The target was an SH3 domain-containing protein from the Bacillus cereus group, possibly just one domain of it. Its site combined several short strands with the loops between them, and the binder was a 118-residue nanobody.

Target sequence: RGETAVFILNMLQVIETGSVQKGIGTAEINGIGVNVRSGAGAGYLVVRKASKGEKVTVYEEKNGWLRIGTDEWIYNEPSYIVYKKDGN

Starting nanobody: QVQLQESGGGLVQAGGSLRLSCAASGTDFSSNNVGWYRQAPGKERELVAGIDINGDILYADSVKSRFTISRDNAKNTVYLQMNSLKPEDTAVYYCAADKDPYYNDDYWGQGTQVTVSS

Predicted starting complex, target first:
Amino acid sequence: RGETAVFILNMLQVIETGSVQKGIGTAEINGIGVNVRSGAGAGYLVVRKASKGEKVTVYEEKNGWLRIGTDEWIYNEPSYIVYKKDGN
Amino acid sequence: QVQLQESGGGLVQAGGSLRLSCAASGTDFSSNNVGWYRQAPGKERELVAGIDINGDILYADSVKSRFTISRDNAKNTVYLQMNSLKPEDTAVYYCAADKDPYYNDDYWGQGTQVTVSS
Repeated sequence: RGETAVFILNMLQVIETGSVQKGIGTAEINGIGVNVRSGAGAGYLVVRKASKGEKVTVYEEKNGWLRIGTDEWIYNEPSYIVYKKDGN
Repeated sequence: QVQLQESGGGLVQAGGSLRLSCAASGTDFSSNNVGWYRQAPGKERELVAGIDINGDILYADSVKSRFTISRDNAKNTVYLQMNSLKPEDTAVYYCAADKDPYYNDDYWGQGTQVTVSS
């Protein structure tokens, strides 16, 4: 219980101190014209282009894609994404 | 050797309509995500409308219900029907298609100017 409560509190504390939602990691956009898509796949619509230098919270991983917001996914390609997953 | 050619821009009065065309050579538009973008002076290029390979469509909130994207695969052409035009729609309009979706490399047209006078 104490271990579970501590993990949950830490996640909630992060939300309270500076971001809208707690994620599983962070990513920085290091490329120009990086597509943000409506789903995890190359066939999904481009919903916007991310800016170089943009820093985003990652909420989900799926098949090499990272969810960075509601219906917003980027492909995790090291040549233009620096992804740092939160570890244990 | 893919080329995208926009056409249909021009000067139009507020409340008027224009239809933009984006014709492709060297690739089939039926196999591509295609988007219309616009860039006004002093602003960043923004997505206006997109159509994916499955026919799913997205519009920017600023143009919803006024603009319609469509694709004619027989002509290898994507259209943007722009109705109820406002001075705020004044921009250079570009079409773009995926070249390599994993490396964010796109084909771009050269753009067509749309000017909406009040």

On the target, a loop from Ala42 to Val46 offered exposed backbone and nonpolar surface. The site also held Asn35, the aromatics Trp65, Tyr75 and Tyr80, and the charged Arg37, Lys49 and Asp71. All structures and binding effects described here were computed by a model, and none was measured. Residues are numbered sequentially along each chain, without an antibody numbering scheme. Every swap was made in the nanobody, and each design was built on and compared with the best so far, called the template.

The first design swapped Ile53 to Leu and Asp106 to Leu, and was predicted to strengthen binding. In CDR2, Leu53 still lay against target Gly43 and added a hydrogen bond between their backbones. In CDR3, position 106 traded a salt bridge with target Lys49 for packing on target Val46, whose backbone also gained a hydrogen bond from nanobody Tyr37. Closer engagement of this loop may have outweighed the lost charge pair. Both swaps entered the template.

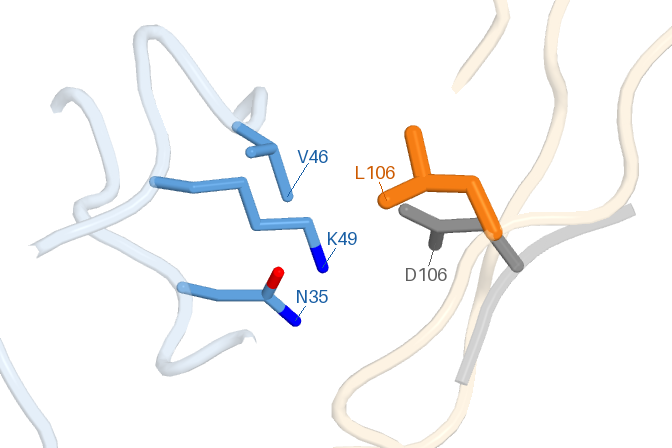
Asp106 to Leu near target Asn35, Val46 and Lys49, with the old binder laid onto the new pose, the old side chain gray, the new one orange and target residues blue. Here and below, any dashes link polar atoms that lie close in one sampled model; the text goes by what most predictions agree on, which may be fewer bonds.

Asn54 to Gly, Ile57 to Leu, Leu58 to Arg and Pro101 to Asn together gave an expected stronger binder. Arg58 in CDR2 kept leucine's contact with target Leu45, reached target Ser38 and formed a salt bridge with target Asp71, as suits a long side chain with a charged tip. Asn101 in CDR3 exchanged proline's packing on target Ala42 for a backbone hydrogen bond to target Arg37. Positions 54 and 57 made little or no contact, so the other two were likelier contributors. All four were kept.

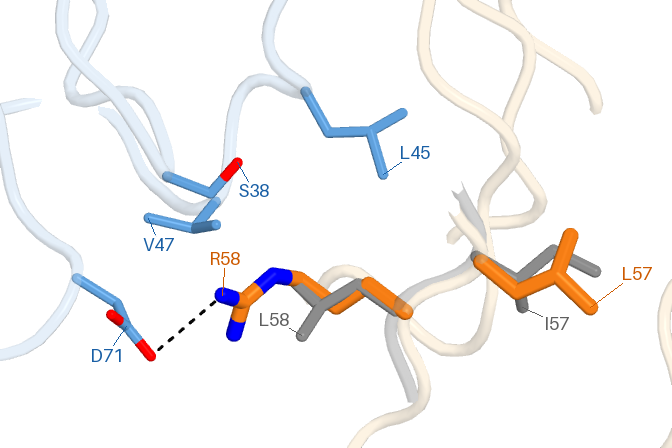
Leu58 to Arg and Ile57 to Leu, with target Ser38, Leu45, Val47 and Asp71.

Combining Asp52 to Ser, Tyr103 to Arg and Asp105 to Thr was computed to be highly unfavorable. Tyr103 in CDR3 had packed on target Val34, Tyr75, Glu77 and Tyr80 and hydrogen-bonded to the Tyr75 backbone, whereas arginine retained only Tyr80. Thr105 lacked the aspartate's salt bridge to target Lys49, and nanobody Asn101 lost its bond to target Arg37. With position 52 marginal either way, the loosened CDR3 was the likely cost.

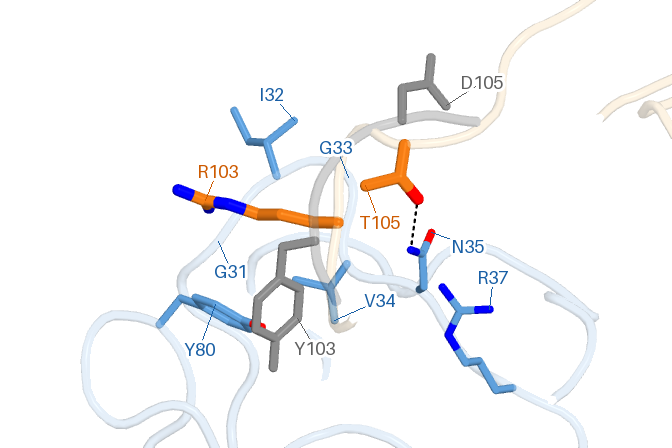
Tyr103 to Arg and Asp105 to Thr, with target Val34, Asn35, Arg37 and Tyr80.

With Asn33 to Leu and Asp52 to Asn, binding was predicted to weaken sharply, and the model could not place the nanobody reliably. Asn33 in CDR1 had hydrogen-bonded to the backbone of target Ala42 and Tyr44, which a leucine side chain cannot do, while Asp52 had only grazed that loop. Without a dependable structure, the cause remained open.

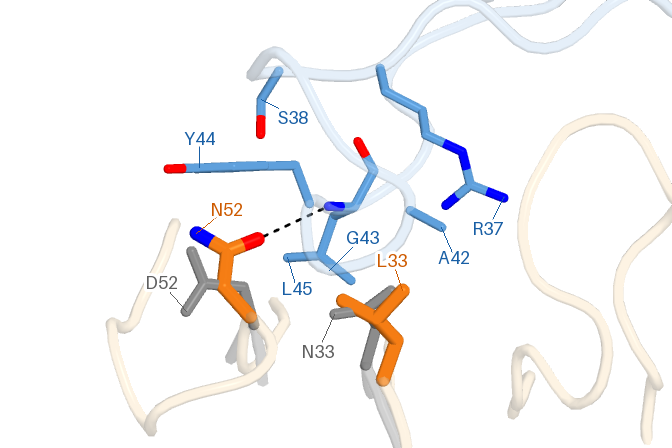
Asn33 to Leu and Asp52 to Asn, with target Ala42, Gly43, Tyr44 and Leu45.

A design with Asp52 to Asn, Asp100 to Gly and Tyr103 to Gly was computed to be favorable. Gly103 gave up the tyrosine's broad packing but hydrogen-bonded through its backbone to target Asn35. Its neighbor Asn104 now packed on target Val34 and Asn35 and bonded to the Asn35 backbone, although nanobody Asp105 lost its salt bridge to target Lys49. Asn52 and Gly100 only skimmed the surface. Glycine's small size and flexibility plausibly let CDR3 settle against the target strand, and the three swaps joined the template.

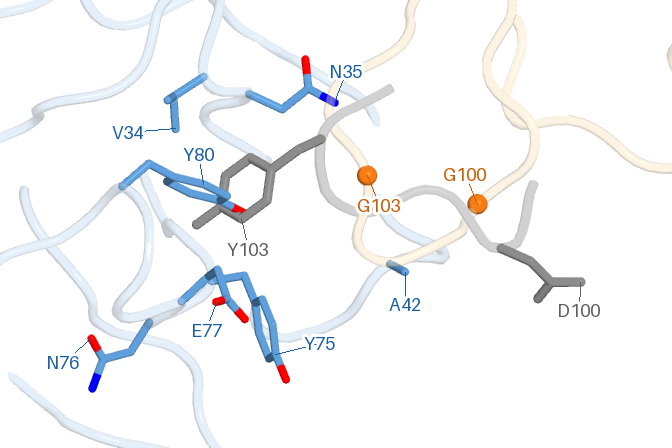
Tyr103 to Gly and Asp100 to Gly, with target Val34, Asn35, Ala42, Tyr75 and Tyr80.

Swapping nanobody Val34 to Phe and Gly50 to Phe produced an expected much weaker binder, with no trustworthy docked structure. The original residues, in CDR1 and CDR2, had both just brushed target Leu45. Two large rings may have crowded that region or disturbed the nanobody's own packing.

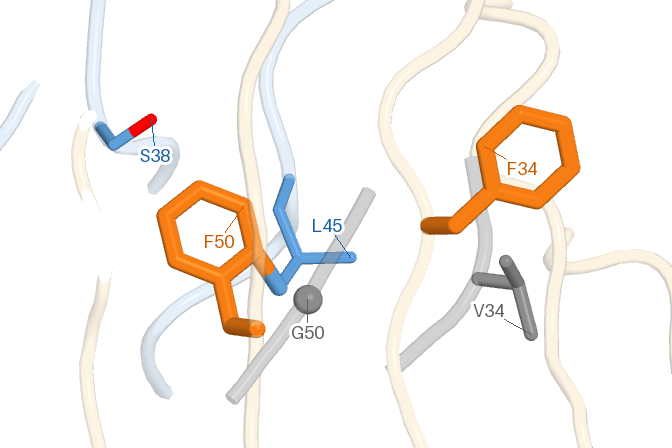
Nanobody Gly50 to Phe and Val34 to Phe, with target Ser38 and Leu45.

Asn52 to Asp, Gly103 to Tyr and Leu106 to Tyr were predicted to weaken binding greatly. The restored Tyr103 touched only target Tyr80 and lacked glycine's bond to target Asn35, while nanobody Asn104 lost its packing on target Val34 and Asn35 and its bond to the Asn35 backbone. Tyr106 held target Val46 but not Lys49, and position 52 stayed peripheral. This supported the idea that bulk at 103 kept CDR3 off the strand, without isolating that swap.

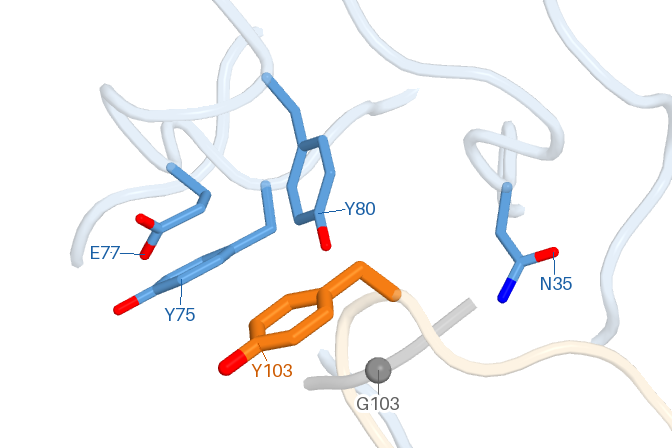
Gly103 to Tyr, with target Asn35, Tyr75, Glu77 and Tyr80.

The pairing of Asn33 to Met with Tyr102 to Ile was computed to be strongly unfavorable. Met33 replaced hydrogen bonds to the target loop with packing along target Gly43, Tyr44 and Leu45. Ile102 in CDR3 still met target Trp65 and Tyr75 but no longer Ala42. Nanobody Asn101 and Asn104 also lost their bonds to target Arg37 and Tyr80, respectively, so a shorter, branched residue at 102 may have supported the loop less well than a flat ring.

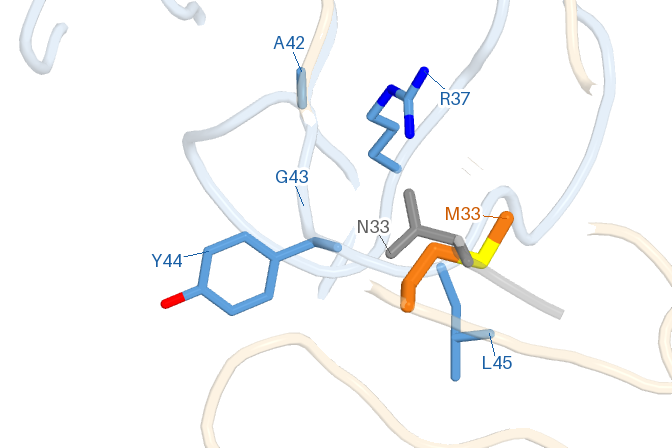
Asn33 to Met, with target Arg37, Ala42, Gly43, Tyr44 and Leu45.

When Asn101 went to Tyr and Leu106 to Val, the result was expected to be a far weaker binder. Tyr101 occupied the patch of target Ala42, Trp65 and Tyr75, and nanobody Tyr102 lost Ala42 and Trp65, suggesting that the rings competed for one spot. The backbone bond to target Arg37 shifted from position 101 to Gly100. The shorter Val106 lost leucine's packing on target Val46 and Lys49.

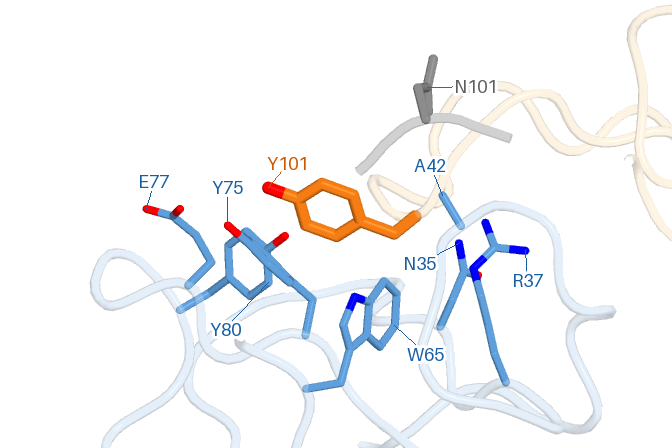
Asn101 to Tyr near target Arg37, Ala42, Trp65 and Tyr75, with the old binder laid onto the new pose.

Nanobody Val34 to Tyr, Gly100 to Val and Tyr102 to Ile were together predicted to weaken binding severely, leaving the docking uncertain. The design added bulk where the template had lightly touched target Leu45 and Ala42, and removed the ring that sat on target Trp65 and Tyr75. Any of these changes could have been responsible.

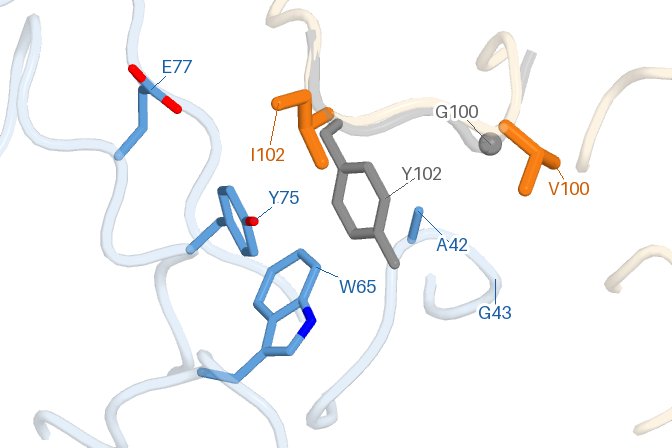
Tyr102 to Ile and Gly100 to Val, with target Ala42, Gly43, Trp65 and Tyr75.

Reverting Asn52 to Asp, Gly100 to Asp and Asn101 to Pro was computed to be unfavorable. Asp52 packed on target Leu45, and Asp100 made no lasting contact. Pro101 returned to target Ala42 but lost the backbone bond to target Arg37, consistent with proline's stiffer backbone and missing amide hydrogen. Nanobody Asn104 lost its packing on target Asn35 and its bond to target Tyr80. New contacts from nanobody Tyr102 to target Tyr80 and from Asn104 to target Gly33 apparently did not compensate.

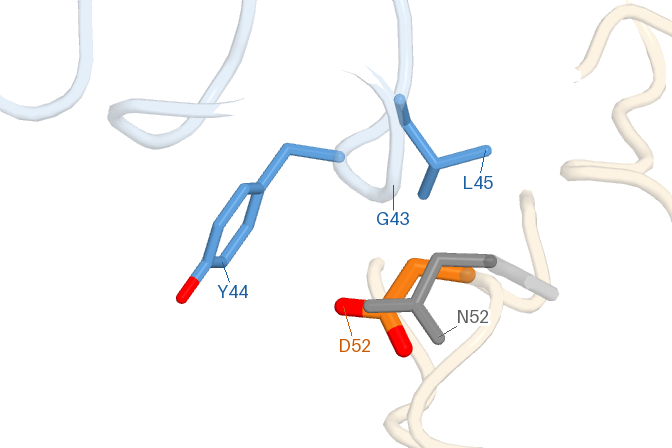
Asn52 to Asp, with target Gly43, Tyr44 and Leu45.

Asn101 to Ala with Tyr102 to Trp made for an expected much weaker binder. Ala101 only grazed target Arg37, with no hydrogen bond. Despite its larger ring, Trp102 kept target Tyr75 alone, losing Ala42 and Trp65, and nanobody Asn104 slipped from target Val34 and Tyr80. Aromatic character at 102 did not seem sufficient, though the alanine may have shared the blame.

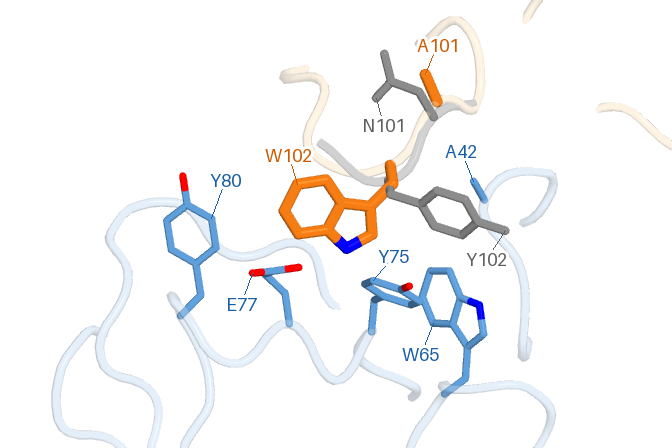
Tyr102 to Trp and Asn101 to Ala, with target Ala42, Trp65, Tyr75 and Tyr80.

A design carrying Gly50 to Ser, Gly103 to Asp, Asn104 to His and Asp105 to Tyr was computed to be very unfavorable, and no reliable complex emerged. In the template, Gly103 had bonded to target Asn35, and Asn104 had hydrogen-bonded with target Asn35, Lys49 and Tyr80. Larger side chains probably fitted this close polar network poorly, although the swaps at the lightly touching positions 50 and 105 could not be excluded.

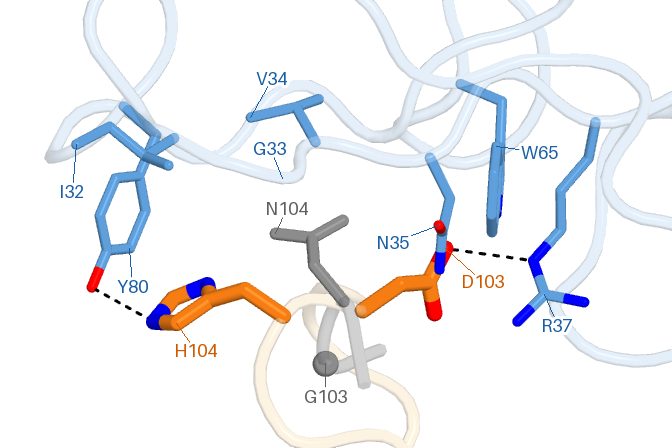
Asn104 to His and Gly103 to Asp, with target Val34, Asn35, Arg37 and Tyr80.

Binding was predicted to weaken drastically with Gly50 to Ser, Leu53 to Arg, Tyr102 to Thr and Asn104 to Thr, which yielded no credible binding position. Threonine has neither the ring that Tyr102 laid on target Trp65 and Tyr75 nor the amide of Asn104, and Arg53 put a charge where leucine had rested on target Gly43. The individual effects could not be separated.

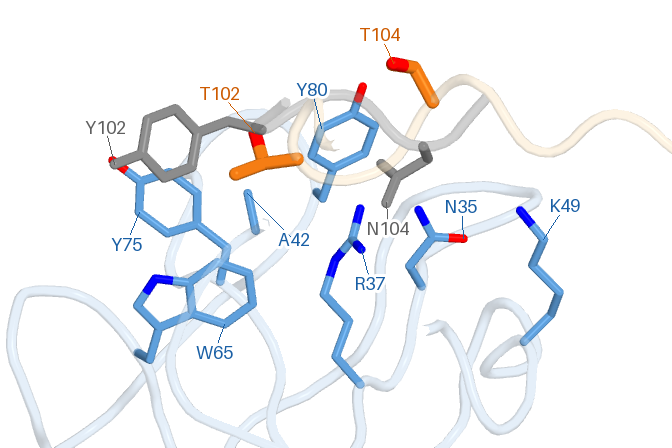
Asn104 to Thr and Tyr102 to Thr, with target Asn35, Trp65, Tyr75 and Tyr80.

In CDR1, Ser31 to Asp, Asn32 to Tyr and Asn33 to Leu were predicted to strengthen binding. Leu33 exchanged hydrogen bonds to the target backbone for packing along target Gly43, Tyr44 and Leu45, while nanobody Leu106 lost touch with target Lys49. Positions 31 and 32 made no persistent contact but could have shaped the loop. Leu33 and Asn52 had fared badly on an earlier template, and Met33 had packed similarly in a losing design, so any benefit at 33 appeared to depend on the surrounding sequence. All three swaps were carried forward.

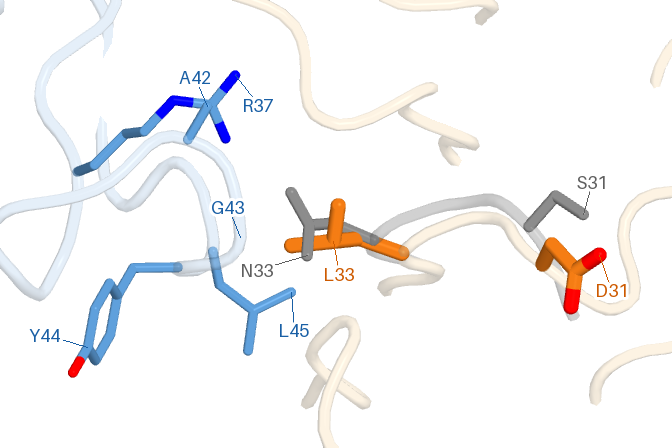
Asn33 to Leu and Ser31 to Asp, with target Ala42, Gly43, Tyr44 and Leu45.

Asp28 to Thr, Phe29 to Leu and Asp105 to Thr left predicted binding essentially unchanged. The two CDR1 positions stayed clear of the target. Asp105 by now had no steady partner, and threonine only brushed target Asn35, so there was probably little to gain or lose. The template was retained.

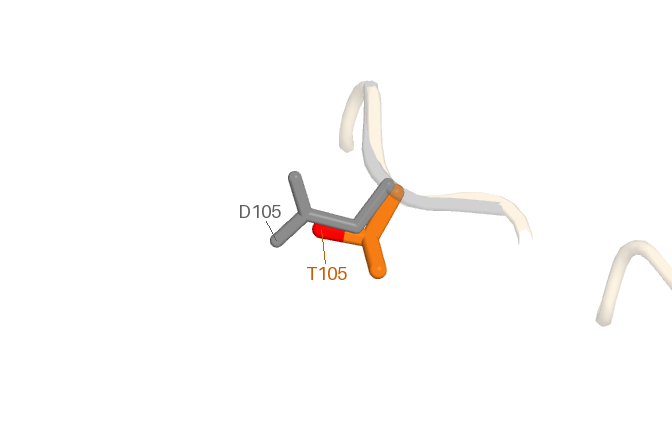
Asp105 to Thr, with no target residue close enough to be drawn.

Asn52 to Asp, Asn101 to Pro and Asn104 to Asp gave an expected far weaker binder that the model could not dock with confidence. The first two had already appeared in an unfavorable design. Aspartate matches asparagine in size, but its side chain cannot donate a hydrogen bond, as Asn104 likely did to the backbone of target Asn35. That loss may have compounded the effect of proline on the bond to target Arg37.

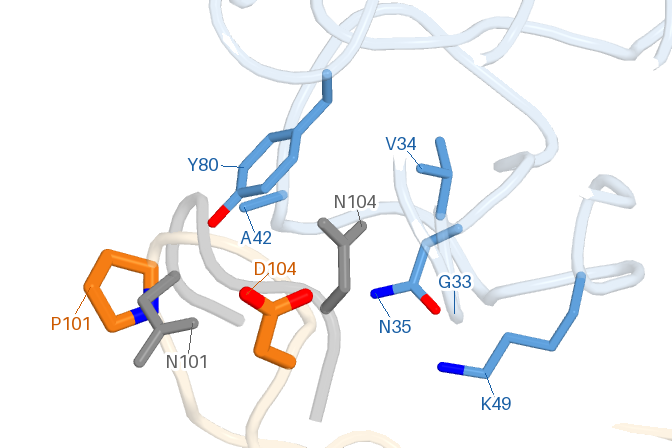
Asn104 to Asp and Asn101 to Pro, with target Val34, Asn35, Ala42, Lys49 and Tyr80.

The best design overall was the template that gained Asp31, Tyr32 and Leu33. It also carried Asn52, Leu53, Gly54, Leu57, Arg58, Gly100, Asn101, Gly103 and Leu106. Its interface was modelled with confidence, and it was expected to be a much stronger binder than the starting nanobody.

Final nanobody: QVQLQESGGGLVQAGGSLRLSCAASGTDFSDYLVGWYRQAPGKERELVAGINLGGDLRYADSVKSRFTISRDNAKNTVYLQMNSLKPEDTAVYYCAADKGNYGNDLYWGQGTQVTVSS

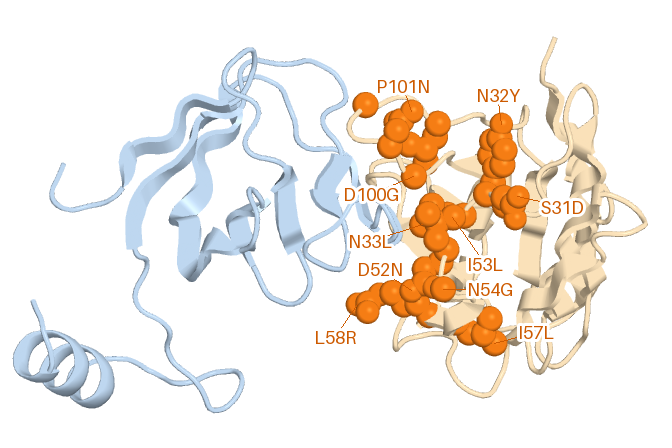
The whole final complex, with the target pale blue, the nanobody pale orange and side chains that differ from the start as orange spheres.

Overall, the predictions favored nonpolar cover for the target stretch from Gly43 to Val47, supplied by nanobody leucines at 33, 47, 53 and 106, with framework Tyr37 bonding to the target Val46 backbone. They favored nanobody Arg58 opposite target Asp71, and the untouched Asp98 stayed paired with target Arg37. In CDR3 they favored Asn101 with its backbone on target Arg37, Tyr102 on target Ala42, Trp65 and Tyr75, and a small Gly103 beside Asn104, whose amide suited target Asn35 and Tyr80. Salt bridges to target Lys49 appeared dispensable. The changes to avoid were aromatics at nanobody 34, anything larger than glycine at 50, renewed bulk at 103, and replacement of Asn101, Tyr102 or Asn104. Because swaps always came in groups, these preferences applied more firmly to combinations than to any single residue.